# Designing a minibinder against a histidine phosphatase family protein

How does a small protein hold on to a surface where oily side chains sit among charged ones? It must cover the first kind without stripping water from the second and offering nothing in return. Our target, a histidine phosphatase family protein from an Actinomycetes bacterium, poses that problem to a 66-residue binder. Every structure here is predicted, and every verdict on binding is computed from those structures, not measured.

The target: MGDPAQRGPESRLFLARHGRTAYNEEGRFQGWATVPLDDVGRAQARALALEVERVAPVILVASPLARAAETAAIVGAHVGLDPLPDERFAETDAGDWTHRTFEDVTRDDPEGFARFMAVDLAWGFPGGERFADQRARVHAAVADWCVRSQQEGTVVVVCHANVIRLALTPDGADPQEVTERPDNGSLVAL

The starting binder: MEKYVNILKNAAKSPVALEIYKEHFEHHFGDDEEVQDIFDSIKEKGELTPKQQEVYVELFEEVIWI

Backbone model:
Amino acid sequence: MGDPAQRGPESRLFLARHGRTAYNEEGRFQGWATVPLDDVGRAQARALALEVERVAPVILVASPLARAAETAAIVGAHVGLDPLPDERFAETDAGDWTHRTFEDVTRDDPEGFARFMAVDLAWGFPGGERFADQRARVHAAVADWCVRSQQEGTVVVVCHANVIRLALTPDGADPQEVTERPDNGSLVAL
Amino acid sequence: MEKYVNILKNAAKSPVALEIYKEHFEHHFGDDEEVQDIFDSIKEKGELTPKQQEVYVELFEEVIWI
Repeated sequence: MGDPAQRGPESRLFLARHGRTAYNEEGRFQGWATVPLDDVGRAQARALALEVERVAPVILVASPLARAAETAAIVGAHVGLDPLPDERFAETDAGDWTHRTFEDVTRDDPEGFARFMAVDLAWGFPGGERFADQRARVHAAVADWCVRSQQEGTVVVVCHANVIRLALTPDGADPQEVTERPDNGSLVAL
Repeated sequence: MEKYVNILKNAAKSPVALEIYKEHFEHHFGDDEEVQDIFDSIKEKGELTPKQQEVYVELFEEVIWI
């Protein structure tokens, strides 16, 4: 609904969270690992394709990580678009925590896990990426694709939960203020 | 369920970690009485009652982003 001023000419950019993987089920850090969709995740991608069709995209973009790329391939086959990779939409590089369970990590590094939970922008995964660096690349990618959407039409990006959180967090704002987590296979308007 | 409670117990071993963890829950749920009760119990006693564990697991599932 919203403010009448928000109904003026605006970019048409949507972000979608990839379908479920076994690591989502197990509570493991995925980061840049090659983890495929599970059967539920593929069903979620097929349902997502129907939602994406309703917004009539002219461009489909995807994180290059396997789970997002597989989701985007399923969506793209349905809507007749070849996904364009944009690595700036990749999930946070989890570094040394990749493949580890939340429980094991909190046993070894409880403060680090707490800062991960808080999306502490100054903090980064050991051997991996700082959240501030991820935010910078996500904001740059969003800005570029918003311009493209104004020029060409609706753009849908298949990516990851934290990418969506950071995309919804303005410069200077605390990412913790974004409290509604997108479900696997869901579509969010920016 | 037990893995999520263990995450909180591990965080509680570090006062800094526990405070950050609590603040994150407060961003999601505000000054909710059940949240305060859970964090007071884990801080004071190092454990949760079965009822507190059920509540905590539901809350954790809402706040964890992968």

Each candidate changes the running best and is compared with it.

## 1. I66V

I66V leaves predicted binding about level. At the binder's tip, valine still touches the target's F102 and adds a backbone hydrogen bond to R17, so the shorter side chain seems sufficient. We keep the starting design.

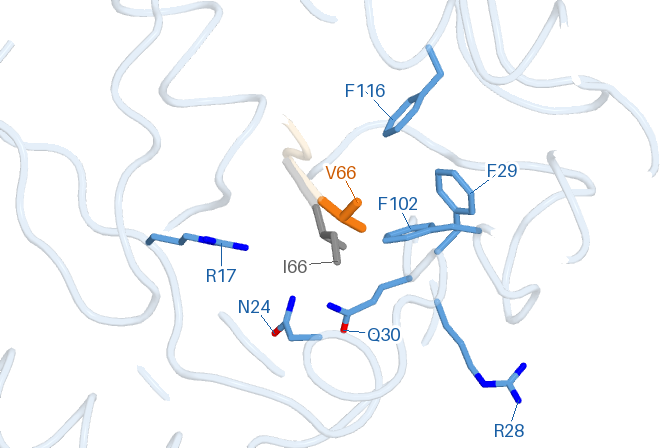
I66V near target R17 and F102, with the old side chain gray, the new one orange and target residues blue. Each close-up shows one of several predicted models, with close polar atoms joined by dashes; the text follows the consensus of the predictions, so the two can differ.

## 2. A11Y+I20Y+I66R

A11Y+I20Y+I66R brings a large predicted loss. In helix 1, Y11 reaches target T106, P110 and F113, where alanine only grazed P110. R66 keeps F102 and hydrogen-bonds through backbone to R17 and N24. But in helix 2, Y20 gives up isoleucine's hold on target A114 and R115. The added bulk may unseat the helices.

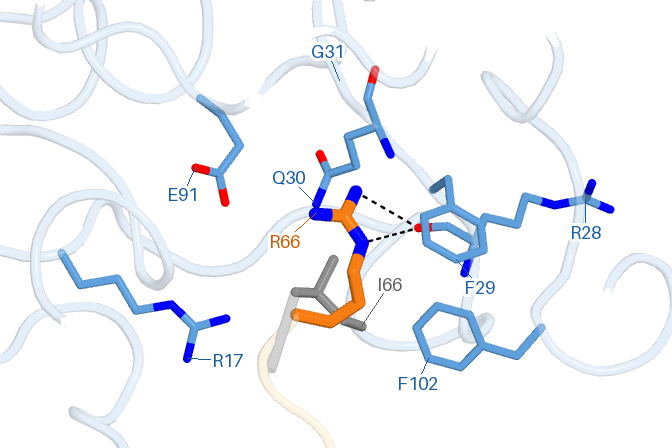
I66R beside target R17, F29 and F102.

## 3. H27S

With H27S, the prediction hardly moves. This helix 2 histidine rests against target Q176 and hydrogen-bonds to E177, while serine only brushes Q176. Those contacts appear dispensable, though the running best stays unchanged.

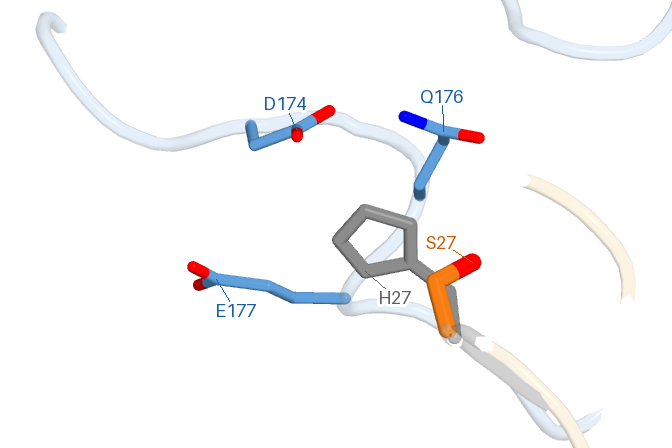
H27S near target Q176 and E177.

## 4. S14L+I64Y

S14L+I64Y produces a steep predicted loss. Both sit in binder loops. L14 makes firmer contact with target P110 than serine does, while Y64 keeps F102 and M117 but loses F116. A flat ring may fit this hydrophobic cluster less well than branched isoleucine, though either change could be responsible.

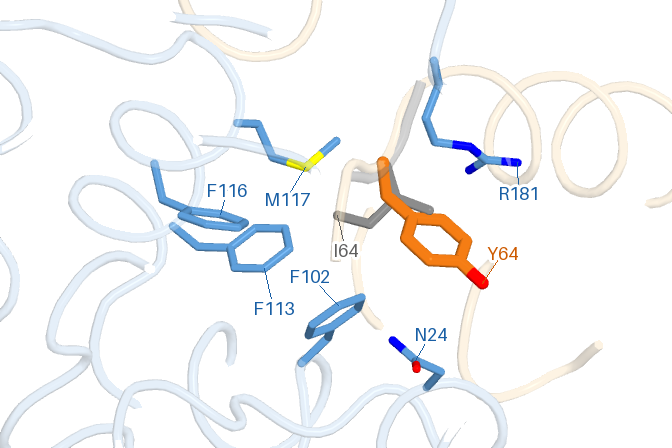
I64Y among target F102, F116 and M117.

## 5. H24S

H24S gives a predicted gain and becomes the running best. Serine keeps the hydrogen bond from helix 2 to target Q176 but drops histidine's contacts with M117 and A118. Meanwhile, binder Y21 reaches M117 and I66 reaches F116. Perhaps the smaller side chain lets the rest of the binder settle closer.

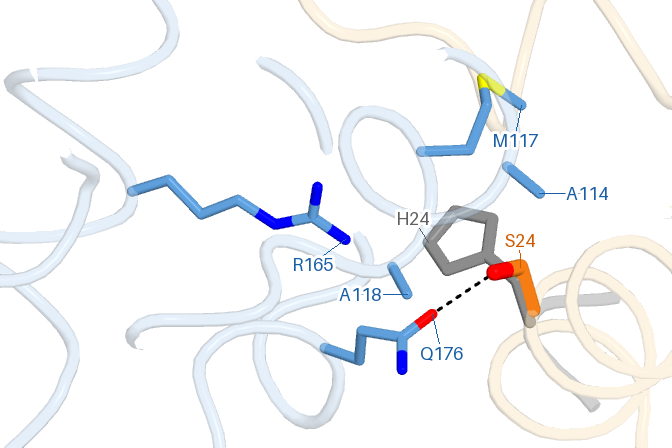
H24S facing target M117, A118 and Q176.

## 6. I7V+H28Y

For I7V+H28Y we see a predicted gain, and both changes carry forward. In helix 1, valine retains isoleucine's contacts with target F102, E103, T106 and F113, and binder Y4 now meets F102. In helix 2, Y28 stays against target T179 and adds a hydrogen bond to R165. Either change could account for the gain.

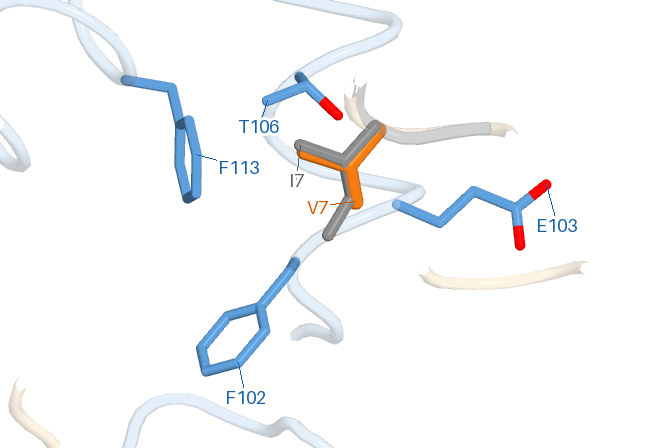
I7V against target F102, E103, T106 and F113.

## 7. N10K+E62D

N10K+E62D results in a predicted loss. In helix 1, lysine trades asparagine's hydrogen bond to the backbone of target E103 for a salt bridge with that residue. Position 62, in helix 4, only skims R181 either way. Binder Y21 also loses M117, and F60 loses F113. An exposed salt bridge may be poor compensation.

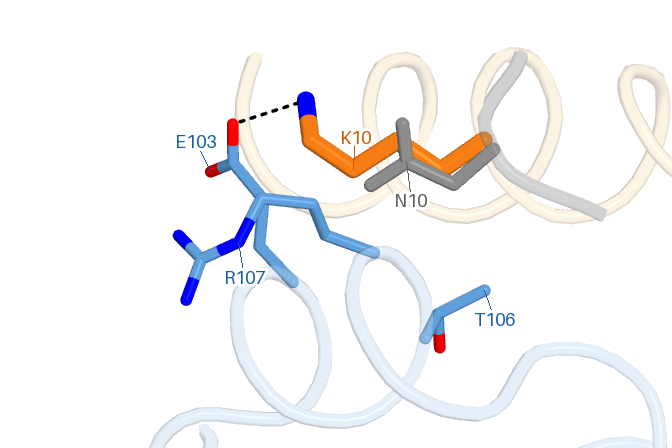
N10K beside target E103, T106 and R107.

## 8. A17N

A17N alone causes a large predicted loss. This helix 2 alanine nestles against target P110 and E111, whereas asparagine scarcely reaches them. Binder S14 and V16 lose their contacts there too. The likely reason is that a larger, polar group cannot fit where a methyl does.

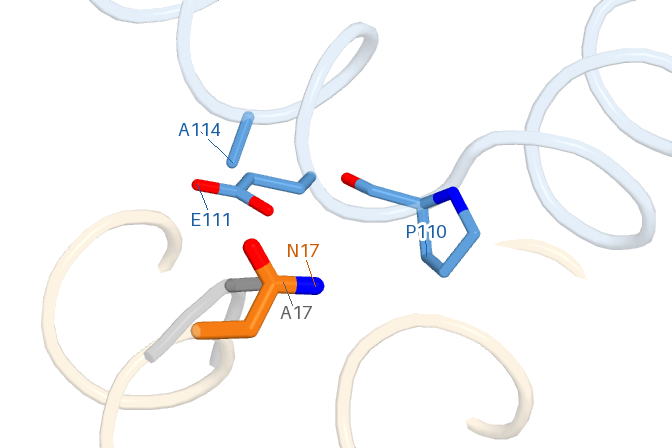
A17N next to target P110, E111 and A114.

## 9. V7F+I64E

The predicted loss from V7F+I64E is large. F7 loses valine's contact with target F113, and binder Y4 leaves F102. E64 loses target F116, just as Y64 does. The ring may crowd helix 1, and a carboxylate among hydrophobic groups probably pays for shedding its water.

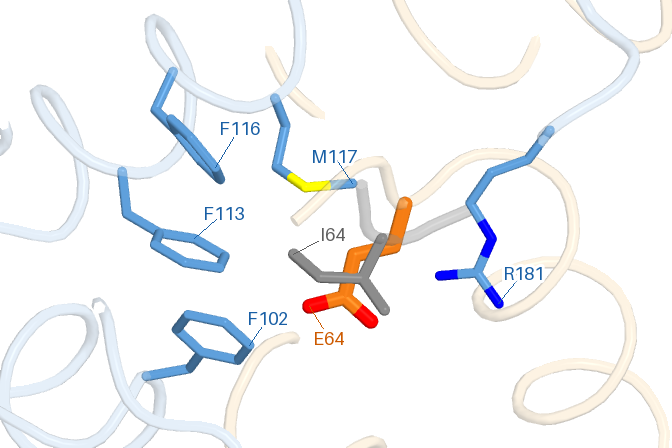
I64E amid target F102, F116 and M117.

## 10. N10F+A11E+Y21E

N10F+A11E+Y21E leads to a heavy predicted loss. Neither F10 nor E11 holds the target steadily, and asparagine's hydrogen bond to the E103 backbone is gone. E21 abandons target F113 and M117 and merely grazes H99. Removing polar and hydrophobic anchors together seems to displace the binder.

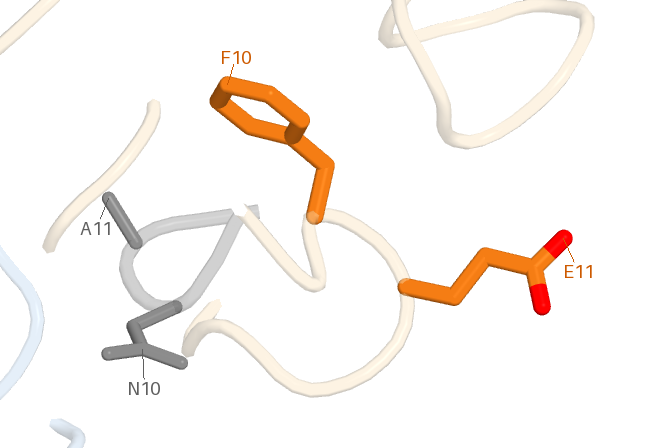
N10F and A11E, with the old binder laid onto the new pose and no target residue close enough to draw.

## 11. N6H+I20K+V63E

Here N6H+I20K+V63E gives a large predicted loss. In helix 1, H6 still touches target E103 but lacks asparagine's hydrogen bond. K20 keeps A114 and R115. In helix 4, E63 largely loses valine's contact with M117, plausibly because a charge suits methionine poorly. We cannot separate these effects.

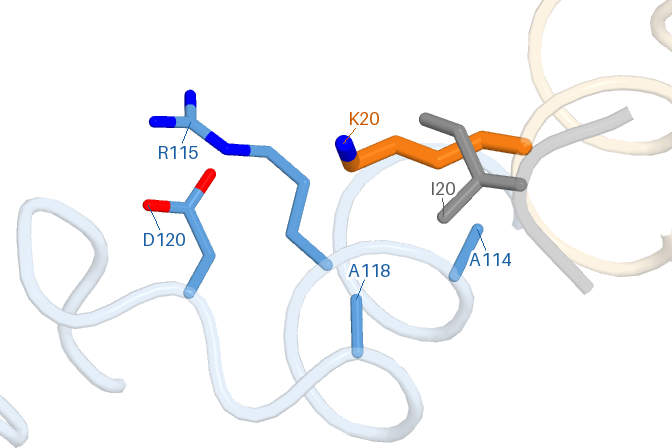
I20K near target A114, R115 and D120.

## 12. I20R+I66V

I20R+I66V is roughly neutral in the prediction and is not kept. R20 retains target A114 and R115, adds A118 and forms a salt bridge with D120, but repulsion from R115 may offset that. V66 preserves isoleucine's contacts. Position 20 can apparently tolerate a positive charge, which makes K20 a less likely culprit in the previous candidate.

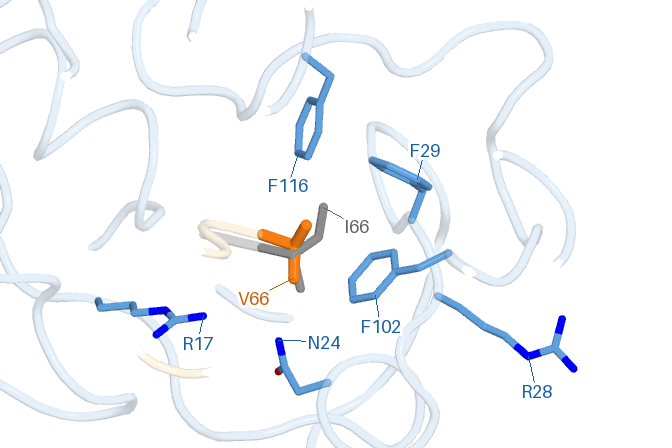
I66V beside target R17, F29, F102 and F116.

## 13. A11K+S24F

A11K+S24F comes out as a large predicted loss. The binder cannot be placed reliably, so we have no new contacts to read. Phenylalanine cannot make serine's hydrogen bond to target Q176, and its bulk may crowd the site. Lysine near target P110 could also contribute.

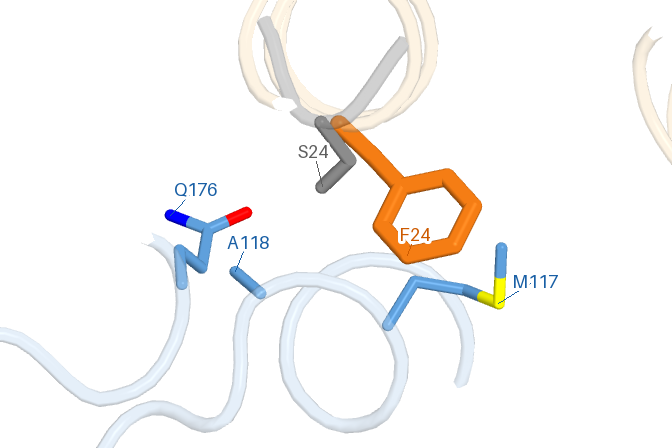
S24F near target M117, A118 and Q176, with the variant laid onto the earlier design's pose.

## 14. V7I+S14G

V7I+S14G registers a predicted loss. Isoleucine touches the same target residues as valine, yet binder Y4 loses F102 and F60 loses F113. Glycine gives up serine's contact with target P110 and its hydrogen bond to E111. A looser loop, a larger residue at position 7, or both could explain it.

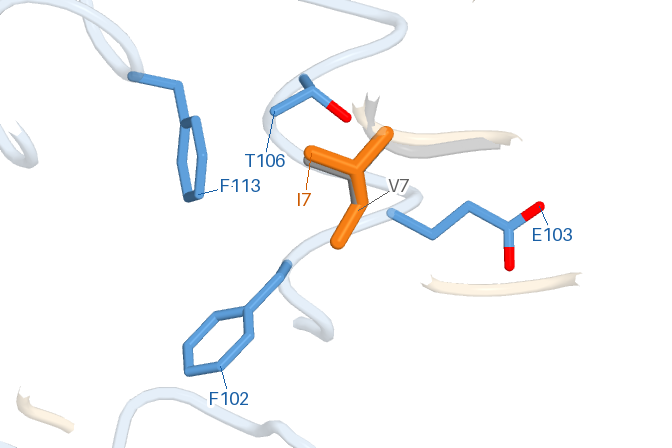
V7I facing target F102, T106 and F113.

## 15. V16K+Y21L+I66V

V16K+Y21L+I66V yields a predicted gain, and all three enter the running best. In helix 2, K16 keeps valine's contact with target E111 and may add charge attraction, though no salt bridge appears. L21 keeps M117 but releases F113, and V66 holds isoleucine's contacts. The contacts do not explain the gain, but I66V's earlier neutrality points toward the other two changes.

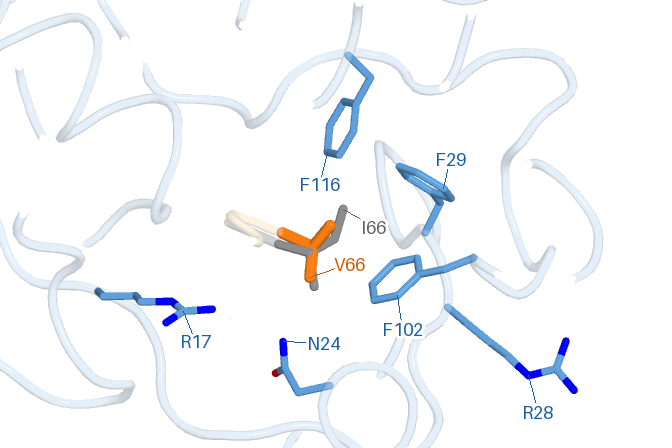
I66V among target R17, F29, F102 and F116.

## 16. Y28N+E61R

Y28N+E61R makes little predicted difference and is set aside. N28 stays against target T179 but loses the hydrogen bond to R165, so that bond may be optional. In helix 4, position 61 hydrogen-bonds to target R181 through its backbone, which probably explains why reversing the charge is tolerated.

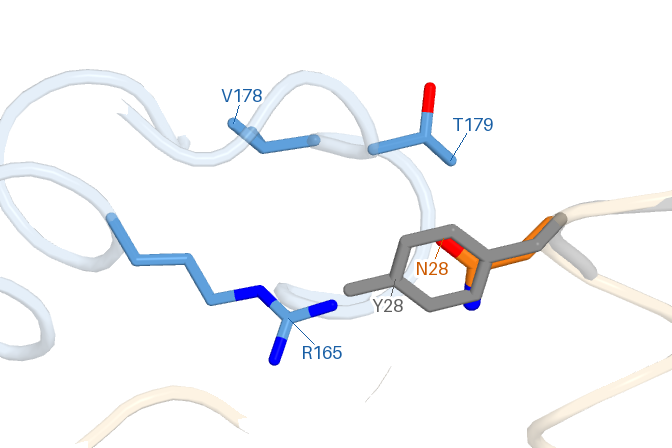
Y28N near target R165 and T179.

## 17. A17Q+I20A+E61Q

A17Q+I20A+E61Q ends in a large predicted loss. Q17 still touches target P110 and E111, but binder S14 loses both. A20 barely reaches target A114, which isoleucine covers, while Q61 keeps the backbone bond to R181. Crowding at position 17 would echo A17N, though the loss of contact at position 20 may also matter.

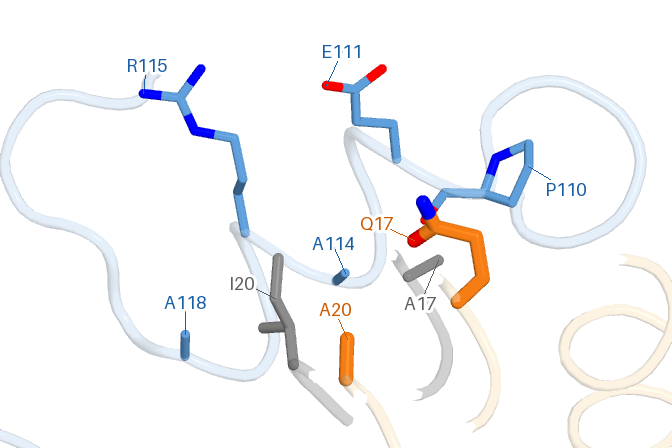
A17Q and I20A opposite target P110, E111 and A114.

## What this target wants

The overall best is candidate 15, carrying I7V+V16K+Y21L+H24S+H28Y+I66V. It shows a large predicted gain over the start, with a confidently modelled interface.

Its sequence: MEKYVNVLKNAAKSPKALEILKESFEHYFGDDEEVQDIFDSIKEKGELTPKQQEVYVELFEEVIWV

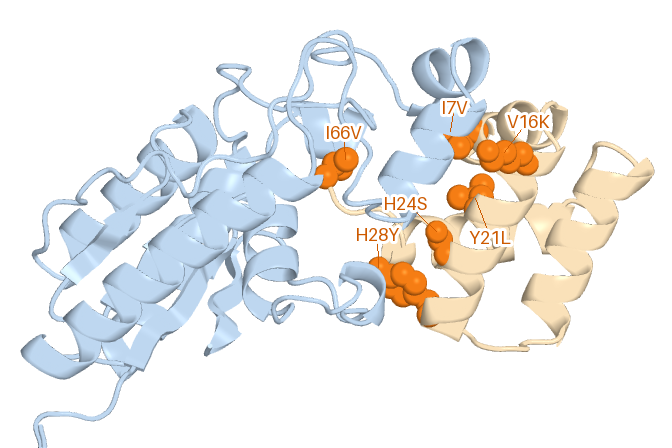
The final complex, with the target pale blue, the binder pale orange and side chains that differ from the start as orange spheres.

The predictions favor hydrophobic cover over the target's F102, F113, F116 and M117, supplied by binder Y4, V7, L21, F60, V63, I64 and V66. Binder W65 lies against target A161, R165 and the loop around R181, although no candidate tests it.

They also favor small side chains where the binder approaches closely: alanine at 17 against target P110 and E111, and serine at 24 bonding to Q176. Keeping A11 and the hydrogen bonds of binder N6, N10 and S14 looks prudent, though these are only changed in combination. Binder positions 27, 28 and 61 seem more forgiving, and position 20 accepts isoleucine or arginine.

Above all, the predictions argue against enlarging position 17. Less certainly, they disfavor rings at 7, 24 and 64, and carboxylates at 21, 63 and 64, where the binder meets the target's hydrophobic patch.